Engineer: The target is a bacterial type II toxin-antitoxin system RelE/ParE family toxin: MYRIQLARRAERGLRRIRQGDPTSYQRIAEAIRSLARDPQPAGVVKMAMFDPPAWRLRVGQYRVVYEIHETEVVIVGVNVAPRGEVYR

The starting nanobody, numbered sequentially: QVQLQESGGGLVQAGGSLRLSCATSTHTFSKYSMAWFRQAPGKEREFVAVLSWSGVFTDYANSVKNRFTISRDNAKNTVYLQMNSLKPEDTAVYYCAADDDRGIITTPSASNNWGQGTQVTVSS

A model of the two together, with the target as the first chain:
């Protein structure tokens, strides 16, 4: 089980989504909580060009960007997914 | 370490409501992420609800969504769990947990700060 941490940018993104799209917010929150049990769910994409590498997961029209550390997952950002991003 | 004390448990008929409270003595309460867990006899402690320290992130176990609401009152250094439409399967000892590292408390091992628990019993 991983601990889940929220960076300030991720908190700001979640606040905006909760205000403007509360249904998607609920789905995003559930997806974030589920990362504690499985930080690499089906459909996740590794963004290996940076150090440390980041991961992105699509939830509807949004993406959750996060880092995986030894004992924790750090949610770096939550925002509208750029058009054309590939998710499997 | 933060001192946590739950209250508000009791016996209620199915369909009823209870509000649990978890009070602390520390004036730094607003820096803590808070969560509720519960433990039925013979089962492991399970996640019920979480509220991040900023209040932006909230989430609930699927079994309690739309029936339970977590909230906080920073003036009283208290977190609440409003439990509506209670069912016999909600019967458990309810525990609050706190974490001051901006973590989201999603598992029992994620926190060393626990209250002693308050019993909720829902009769059919």
């Amino acid at each position: 089980m991983y601990r889940i941490q929220l960076a300030r940018r991720a908190e700001r993104g979640l606040r905006r989504i909760r205000q403007g799209d509360p249904t998607s917010y609920q789905r995003i929150a559930e997806a974030i909580r589920s990362l504690a049990r499985d930080p690499q769910p089906a459909g996740v994409v590794k963004m290996a060009m940076f150090d440390p590498p980041a991961w992105r997961l699509r939830v509807g029209q949004y993406r959750v960007v996060y880092e995986i550390h030894e004992t924790e997952v750090v949610i770096v950002g939550v925002n509208v997914a750029p058009r054309g991003e590939v998710y499997r | 370490q933060v001192q946590l004390q739950e209250s508000g448990g009791g016996l209620v008929q199915a369909g009823g409501s209870l509000r649990l409270s978890c009070a602390t003595s520390t004036h730094t309460f607003s820096k803590y992420s808070m969560a509720w867990f519960r433990q039925a006899p013979g089962k492991e402690r399970e996640f019920v609800a979480v509220l991040s320290w900023s209040g932006v992130f909230t989430d609930y176990a699927n079994s309690v969504k739309n029936r339970f609401t977590i909230s906080r009152d920073n003036a009283k250094n208290t977190v609440y769990l409003q439990m509506n439409s209670l069912k016999p399967e909600d019967t458990a000892v309810y525990y609050c947990a706190a974490d001051d590292d901006r973590g989201i408390i999603t598992t029992p091992s994620a926190s060393n700060n626990w209250g002693q628990g308050t019993q909720v019993t829902v009769s059919s």

Analyst: All structures and mutation effects here are inferred from computational predictions, not measured.

Engineer: Is p.Thr58Pro with p.Ala110Gly deleterious to binding?

Analyst: Yes, it is predicted to be deleterious. In the starting design, Thr58 in CDR2 makes a backbone hydrogen bond to target Tyr25, while Ala110 in CDR3 only grazes target Arg3. The variant has no reliable pose, so neither mutation can be singled out. The starting design remains our template, the best so far.

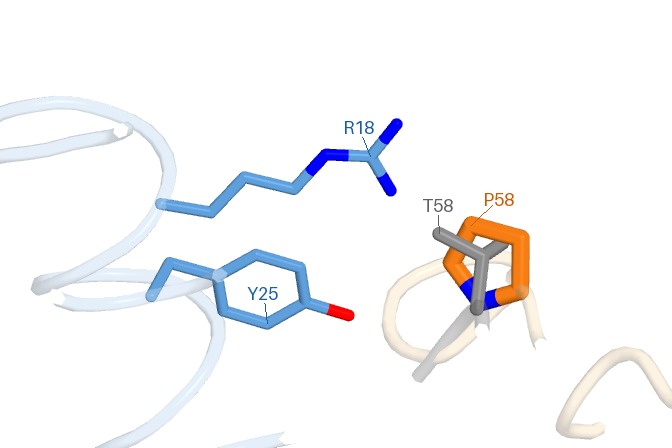
The p.Thr58Pro site beside target Arg18 and Tyr25, with the old side chain gray, the new one orange and target residues blue. Only one of the repeated predictions is pictured each time, with dashes for its possible hydrogen bonds; only those that persist from model to model count as bonds in the text.

Engineer: Do p.Asp99His, p.Ile104Val, p.Thr106Tyr and p.Ala110Gly together cost us any binding?

Analyst: No, they gain predicted binding, and all four enter the template. Within CDR3, Tyr106 keeps threonine's contact with target Arg33 and also reaches Ile4, so its larger ring may cover more surface. Val104 stops packing against target Ile4 but retains their backbone hydrogen bond. His99 replaces a salt bridge to target Arg3 with hydrogen bonding and packing, and Gly110 has no lasting contact. Elsewhere, binder Ser52 and Asn62 gain hydrogen bonds to target Glu11 and Arg33, respectively.

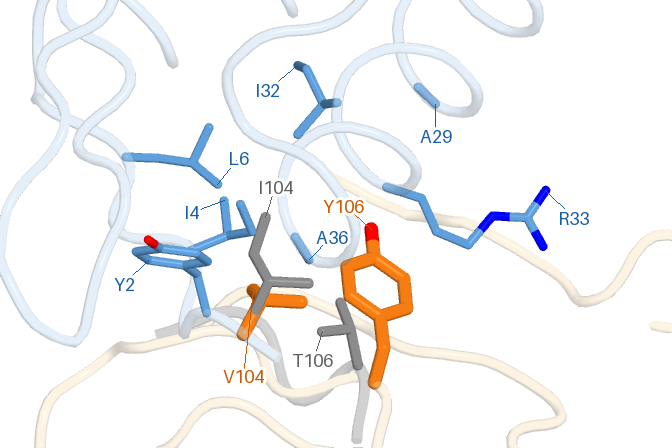
The p.Thr106Tyr and p.Ile104Val sites with target Ile4, Leu6, Arg33 and Ala36.

Engineer: Does the variant with p.Phe57Arg and p.Asp101Arg improve binding?

Analyst: No, it is a large predicted regression, with no dependable pose. Phe57 in CDR2 lies against the target's hydrophobic Leu6, Ala29 and Ile32, and binder Asp101 pairs with target Arg3. The arginines would put charge into a nonpolar patch and turn an attraction into a repulsion; either could be responsible.

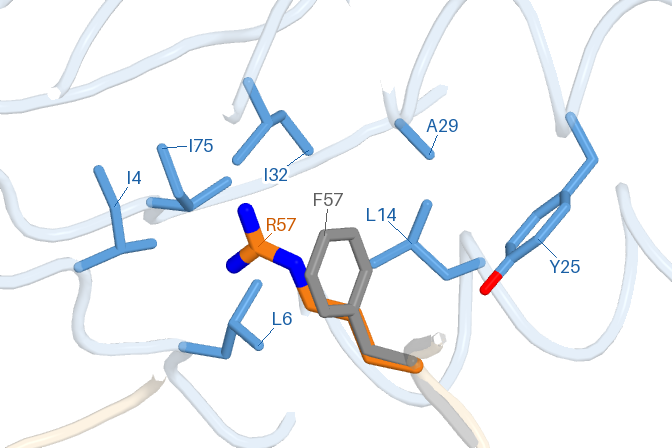
The p.Phe57Arg site, overlaid on the template's pose, with target Leu6, Ala29 and Ile32.

Engineer: Should we consider p.Gly103Ile a downgrade from the template?

Analyst: No, it is a predicted upgrade, and we keep it. Glycine only skims the target strand at Arg3, Ile4 and Gln5, whereas isoleucine packs against Arg3 and Gln5. Its branched side chain suits an extended backbone and probably covers the nonpolar stems of those residues. Binder Phe57 also gains contact with target Leu14 and Tyr25, although Asp101 loses its salt bridge.

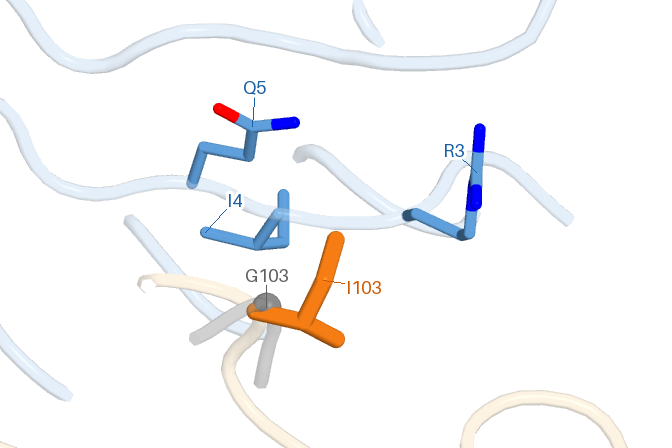
The p.Gly103Ile site with target Arg3, Ile4 and Gln5.

Engineer: Is p.Ile103Arg plus p.Tyr106Thr deleterious?

Analyst: Yes, strongly so in the prediction, and no clear pose emerges. The pair removes Ile103's packing on target Arg3 and Gln5 along with the ring spanning target Ile4 and Arg33. A positive charge beside Arg3 may add to the damage.

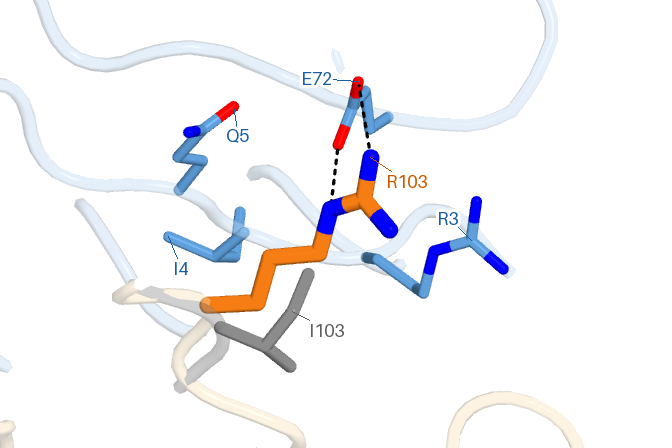
The p.Ile103Arg site with target Arg3, Gln5 and Glu72.

Engineer: Do p.Asp101Gly and p.Thr107Ser cost us anything?

Analyst: No, modelled binding improves, and both are carried forward. Position 101 has no stable contact before or after, and Ser107 touches target Met1 as threonine does. Binder Trp53 even loses contact with target Arg8, so the contacts don't explain the gain.

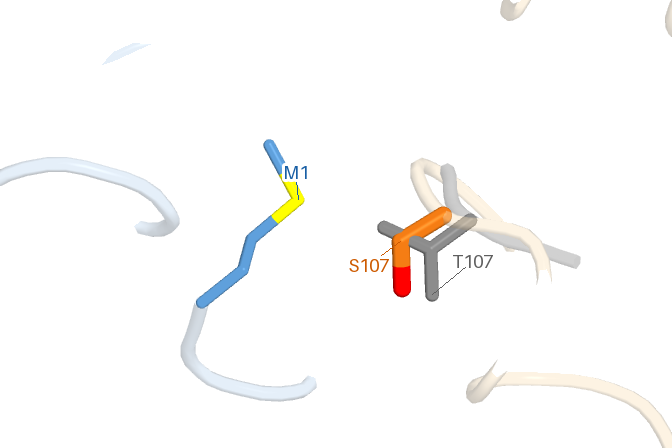
The p.Thr107Ser site beside target Met1.

Engineer: Is p.Arg102Tyr with p.Ser107Thr an improvement?

Analyst: No, a predicted regression. Tyr102 keeps the backbone hydrogen bond to target Leu6 and replaces a like-charge encounter with target Arg8 by a hydrogen bond, which looks attractive. However, it loses arginine's packing against Leu6, which may matter more. Thr107 still touches target Met1, but its contribution can't be separated.

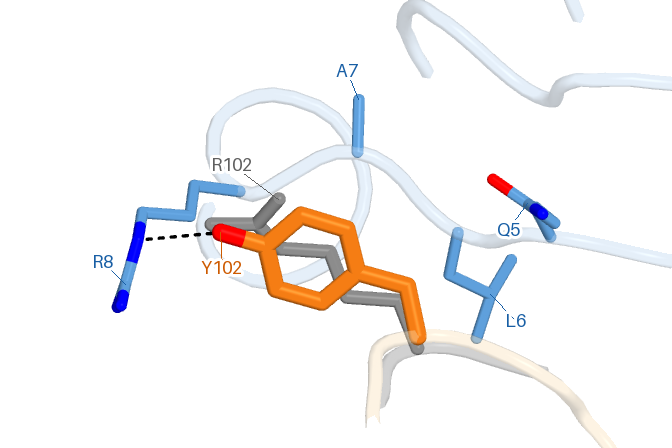
The p.Arg102Tyr site with target Leu6, Ala7 and Arg8.

Engineer: Would p.Phe57Met with p.Arg102Gln count as a downgrade?

Analyst: Yes, a steep computed downgrade, without a trustworthy pose. Methionine is hydrophobic, but may not fill the space that Phe57's flat ring occupies among target Leu6, Leu14, Tyr25, Ala29 and Ile32. Glutamine also shortens the side chain lying along target Leu6 and Arg8.

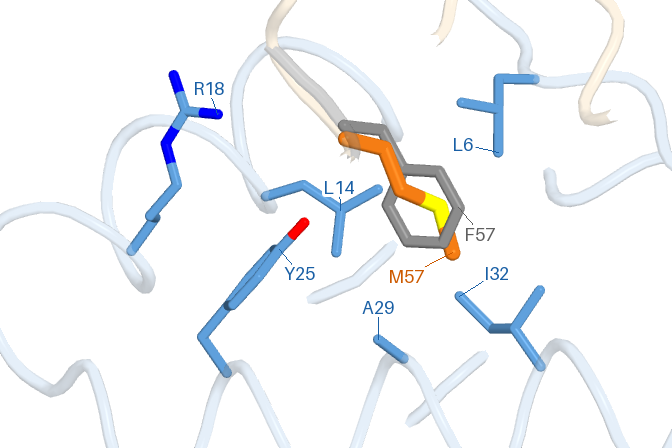
The p.Phe57Met site with target Leu6, Leu14, Tyr25, Ala29 and Ile32.

Engineer: Are p.Arg102Lys and p.Tyr106Asn deleterious together?

Analyst: Yes, severely, according to the prediction, which finds no convincing pose. Lysine keeps the charge near target Arg8 but lacks arginine's flat guanidinium group. Asparagine is probably too short and polar to span target Ile4 and Arg33. Either loss could account for it.

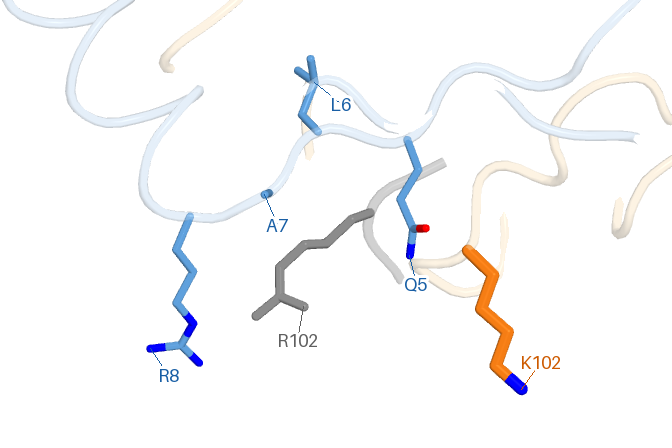
The p.Arg102Lys site, overlaid on the template's pose, with target Leu6 and Arg8.

Engineer: Does p.Thr58Pro cost us binding when paired with p.Asp100Leu?

Analyst: No, predicted binding rises, and both join the template. Pro58 preserves the backbone hydrogen bond to target Tyr25 and adds packing against Arg18, though binder Val56 loses its own bond to Arg18. Position 100 has no persistent contact as either residue. The same proline appears in the first, weaker variant, so its effect seems to depend on the accompanying sequence.

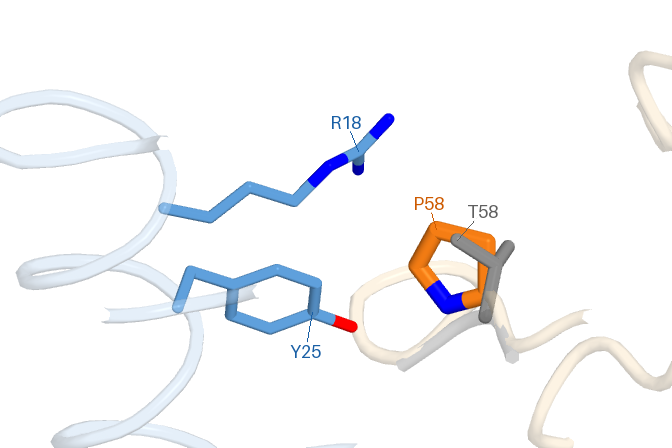
The p.Thr58Pro site with target Arg18 and Tyr25.

Engineer: Do p.Trp53Ser and p.His99Ile improve binding?

Analyst: Yes, they are a predicted improvement, and we keep both. Ser53 gives up tryptophan's hydrogen bond to target Glu11, while position 99 just brushes target Arg3 either way. Binder Arg102 now packs against Glu11 and Tyr106 reaches target Ala36, though Val104 loses contact with target Leu6. Removing the bulky ring may let CDR3 settle differently, but neither mutation is tested alone.

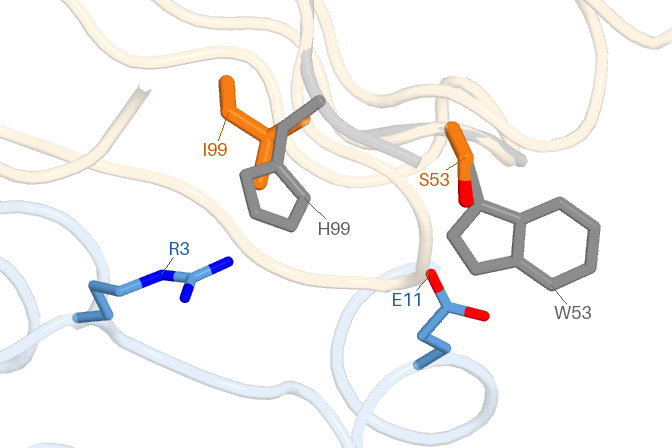
The p.Trp53Ser and p.His99Ile sites with target Arg3 and Glu11.

Engineer: Is p.Phe57Val with p.Val104Ile a downgrade?

Analyst: Yes, a major predicted downgrade, with no settled pose. Valine probably leaves much of Phe57's hydrophobic site empty. Isoleucine adds bulk where Val104 pairs with target Ile4, but the starting design accommodates it, so I suspect position 57 more.

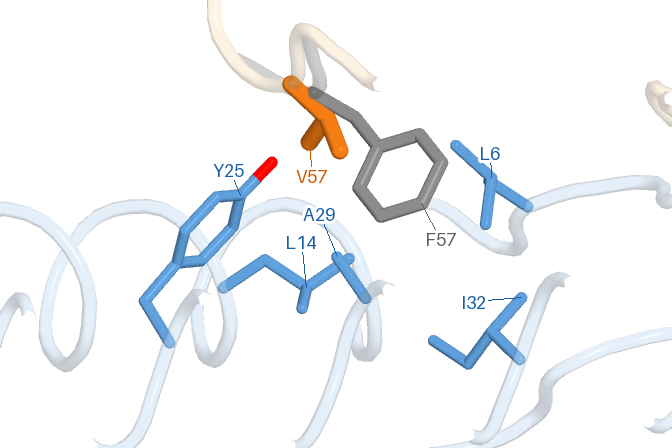
The p.Phe57Val site, overlaid on the template's pose, with target Leu6, Leu14, Tyr25, Ala29 and Ile32.

Engineer: Is p.Phe57Trp with p.Ile105Phe deleterious?

Analyst: Yes, heavily deleterious in the model. Trp57 touches the same target residues as phenylalanine, and position 105 in CDR3 remains at the fringe of target Arg3. But binder Pro58 loses its backbone hydrogen bond to target Tyr25, suggesting that the larger ring may displace CDR2.

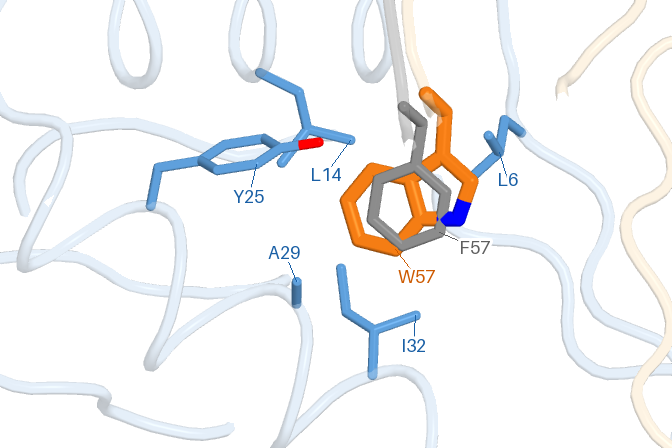
The p.Phe57Trp site with target Leu6, Leu14, Tyr25, Ala29 and Ile32.

Engineer: Do we pay anything for p.Val104Ile and p.Tyr106Arg?

Analyst: Yes, much predicted binding is lost, and the pose becomes uncertain. Tyr106 lies against target Ile4, Arg33 and Ala36, where arginine would replace an aromatic surface with a charge that could repel Arg33. The extra bulk of Ile104 beside target Ile4 may contribute too.

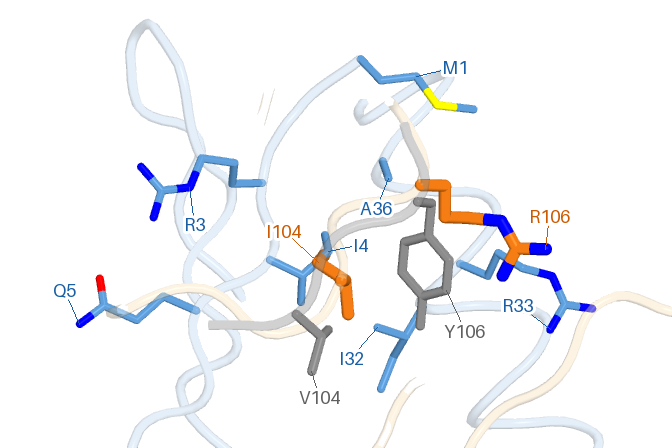
The p.Tyr106Arg and p.Val104Ile sites, overlaid on the template's pose, with target Ile4, Arg33 and Ala36.

Engineer: Does p.Phe57Leu with p.Ile103Leu represent an improvement?

Analyst: No, a large computed regression. Leu57 retains target Leu6 and Ala29 but loses Leu14, Tyr25 and Ile32, and Leu103 only grazes the strand that isoleucine packs against. The pose shifts, and binder Pro58 loses its contacts with target Arg18 and Tyr25. Shape appears to matter beyond hydrophobicity.

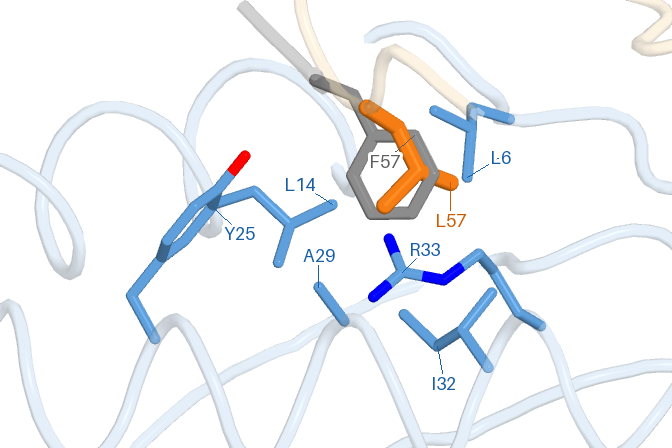
The p.Phe57Leu site with target Leu6, Leu14, Tyr25, Ala29 and Ile32.

Engineer: Should p.Ser54Ala with p.Ser107Tyr be considered a downgrade?

Analyst: Yes, a sharp predicted downgrade, and the binder's placement is unresolved. Alanine removes the CDR2 hydroxyl that can hydrogen-bond to target Glu11, while tyrosine may crowd the spot where Ser107 meets target Met1.

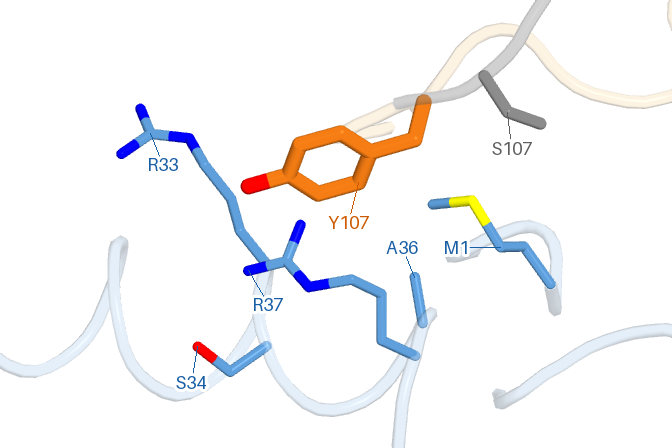
The p.Ser107Tyr site with target Met1, Ala36 and Arg37.

Engineer: Is the combination of p.Ser52Thr, p.Pro58Ile, p.Tyr106Met and p.Gly110Tyr deleterious?

Analyst: Yes, predicted binding is far weaker. Thr52 stays marginal to target Leu6 and Glu11, Ile58 keeps proline's contacts, and Tyr110 adds packing against target Arg3. Met106, however, holds only target Arg33, losing Ile4 and Ala36. Binder Asn62 also loses its bond to Arg33, and Ser107 leaves target Met1. These losses plausibly outweigh the new contacts, including those of binder Val56.

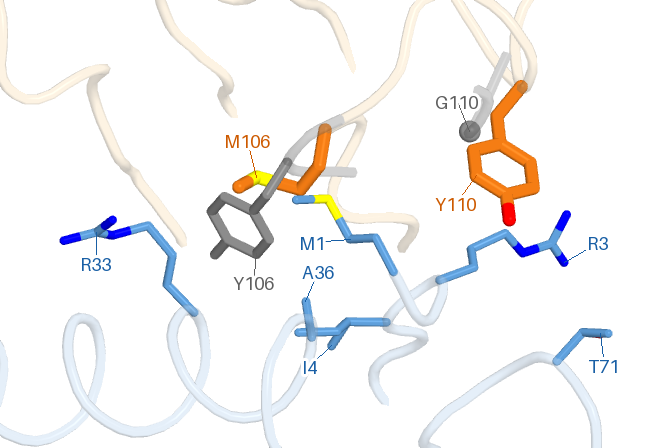
The p.Tyr106Met and p.Gly110Tyr sites with target Arg3, Ile4, Arg33 and Ala36.

Engineer: Which design is best overall?

Analyst: The template reached with p.Trp53Ser and p.His99Ile, which has a confidently modelled interface and far better predicted binding than the start: QVQLQESGGGLVQAGGSLRLSCATSTHTFSKYSMAWFRQAPGKEREFVAVLSSSGVFPDYANSVKNRFTISRDNAKNTVYLQMNSLKPEDTAVYYCAAILGRIVIYSPSGSNNWGQGTQVTVSS

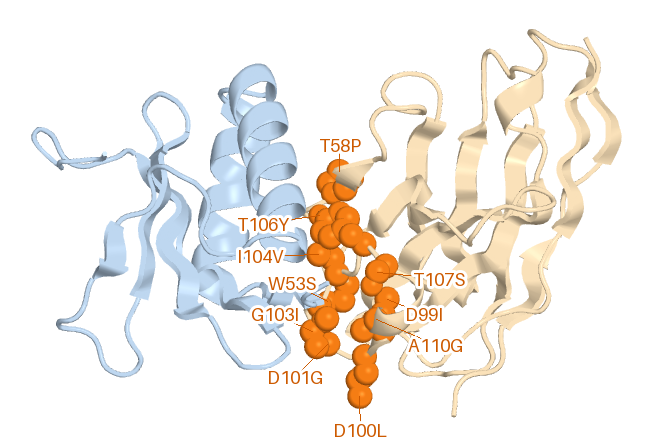
The final complex, with the target pale blue, the binder pale orange and side chains differing from the start as orange spheres.

Engineer: What does this target want from a binder?

Analyst: The predictions favor phenylalanine at binder position 57, among target Leu6, Leu14, Tyr25, Ala29 and Ile32, and tyrosine at 106, across target Ile4, Arg33 and Ala36. Every variant replacing Phe57 or Tyr106 fares far worse, though always with other mutations present.

They also favor CDR3 running along the target strand, with the backbones of Arg102 and Val104 bonded to target Leu6 and Ile4. Branched Ile103 covers target Arg3 and Gln5, and is the only gain isolated to one mutation. Around this core, the favored design uses Ser54's hydroxyl at target Glu11, Pro58 at target Arg18 and Tyr25, Asp59's negative charge at target Arg33, and a small Ser107 at target Met1.

They argue against new positive charges near target Arg3 or Arg33, resizing the ring at binder position 57, and assuming that a similar side chain will fit equally well.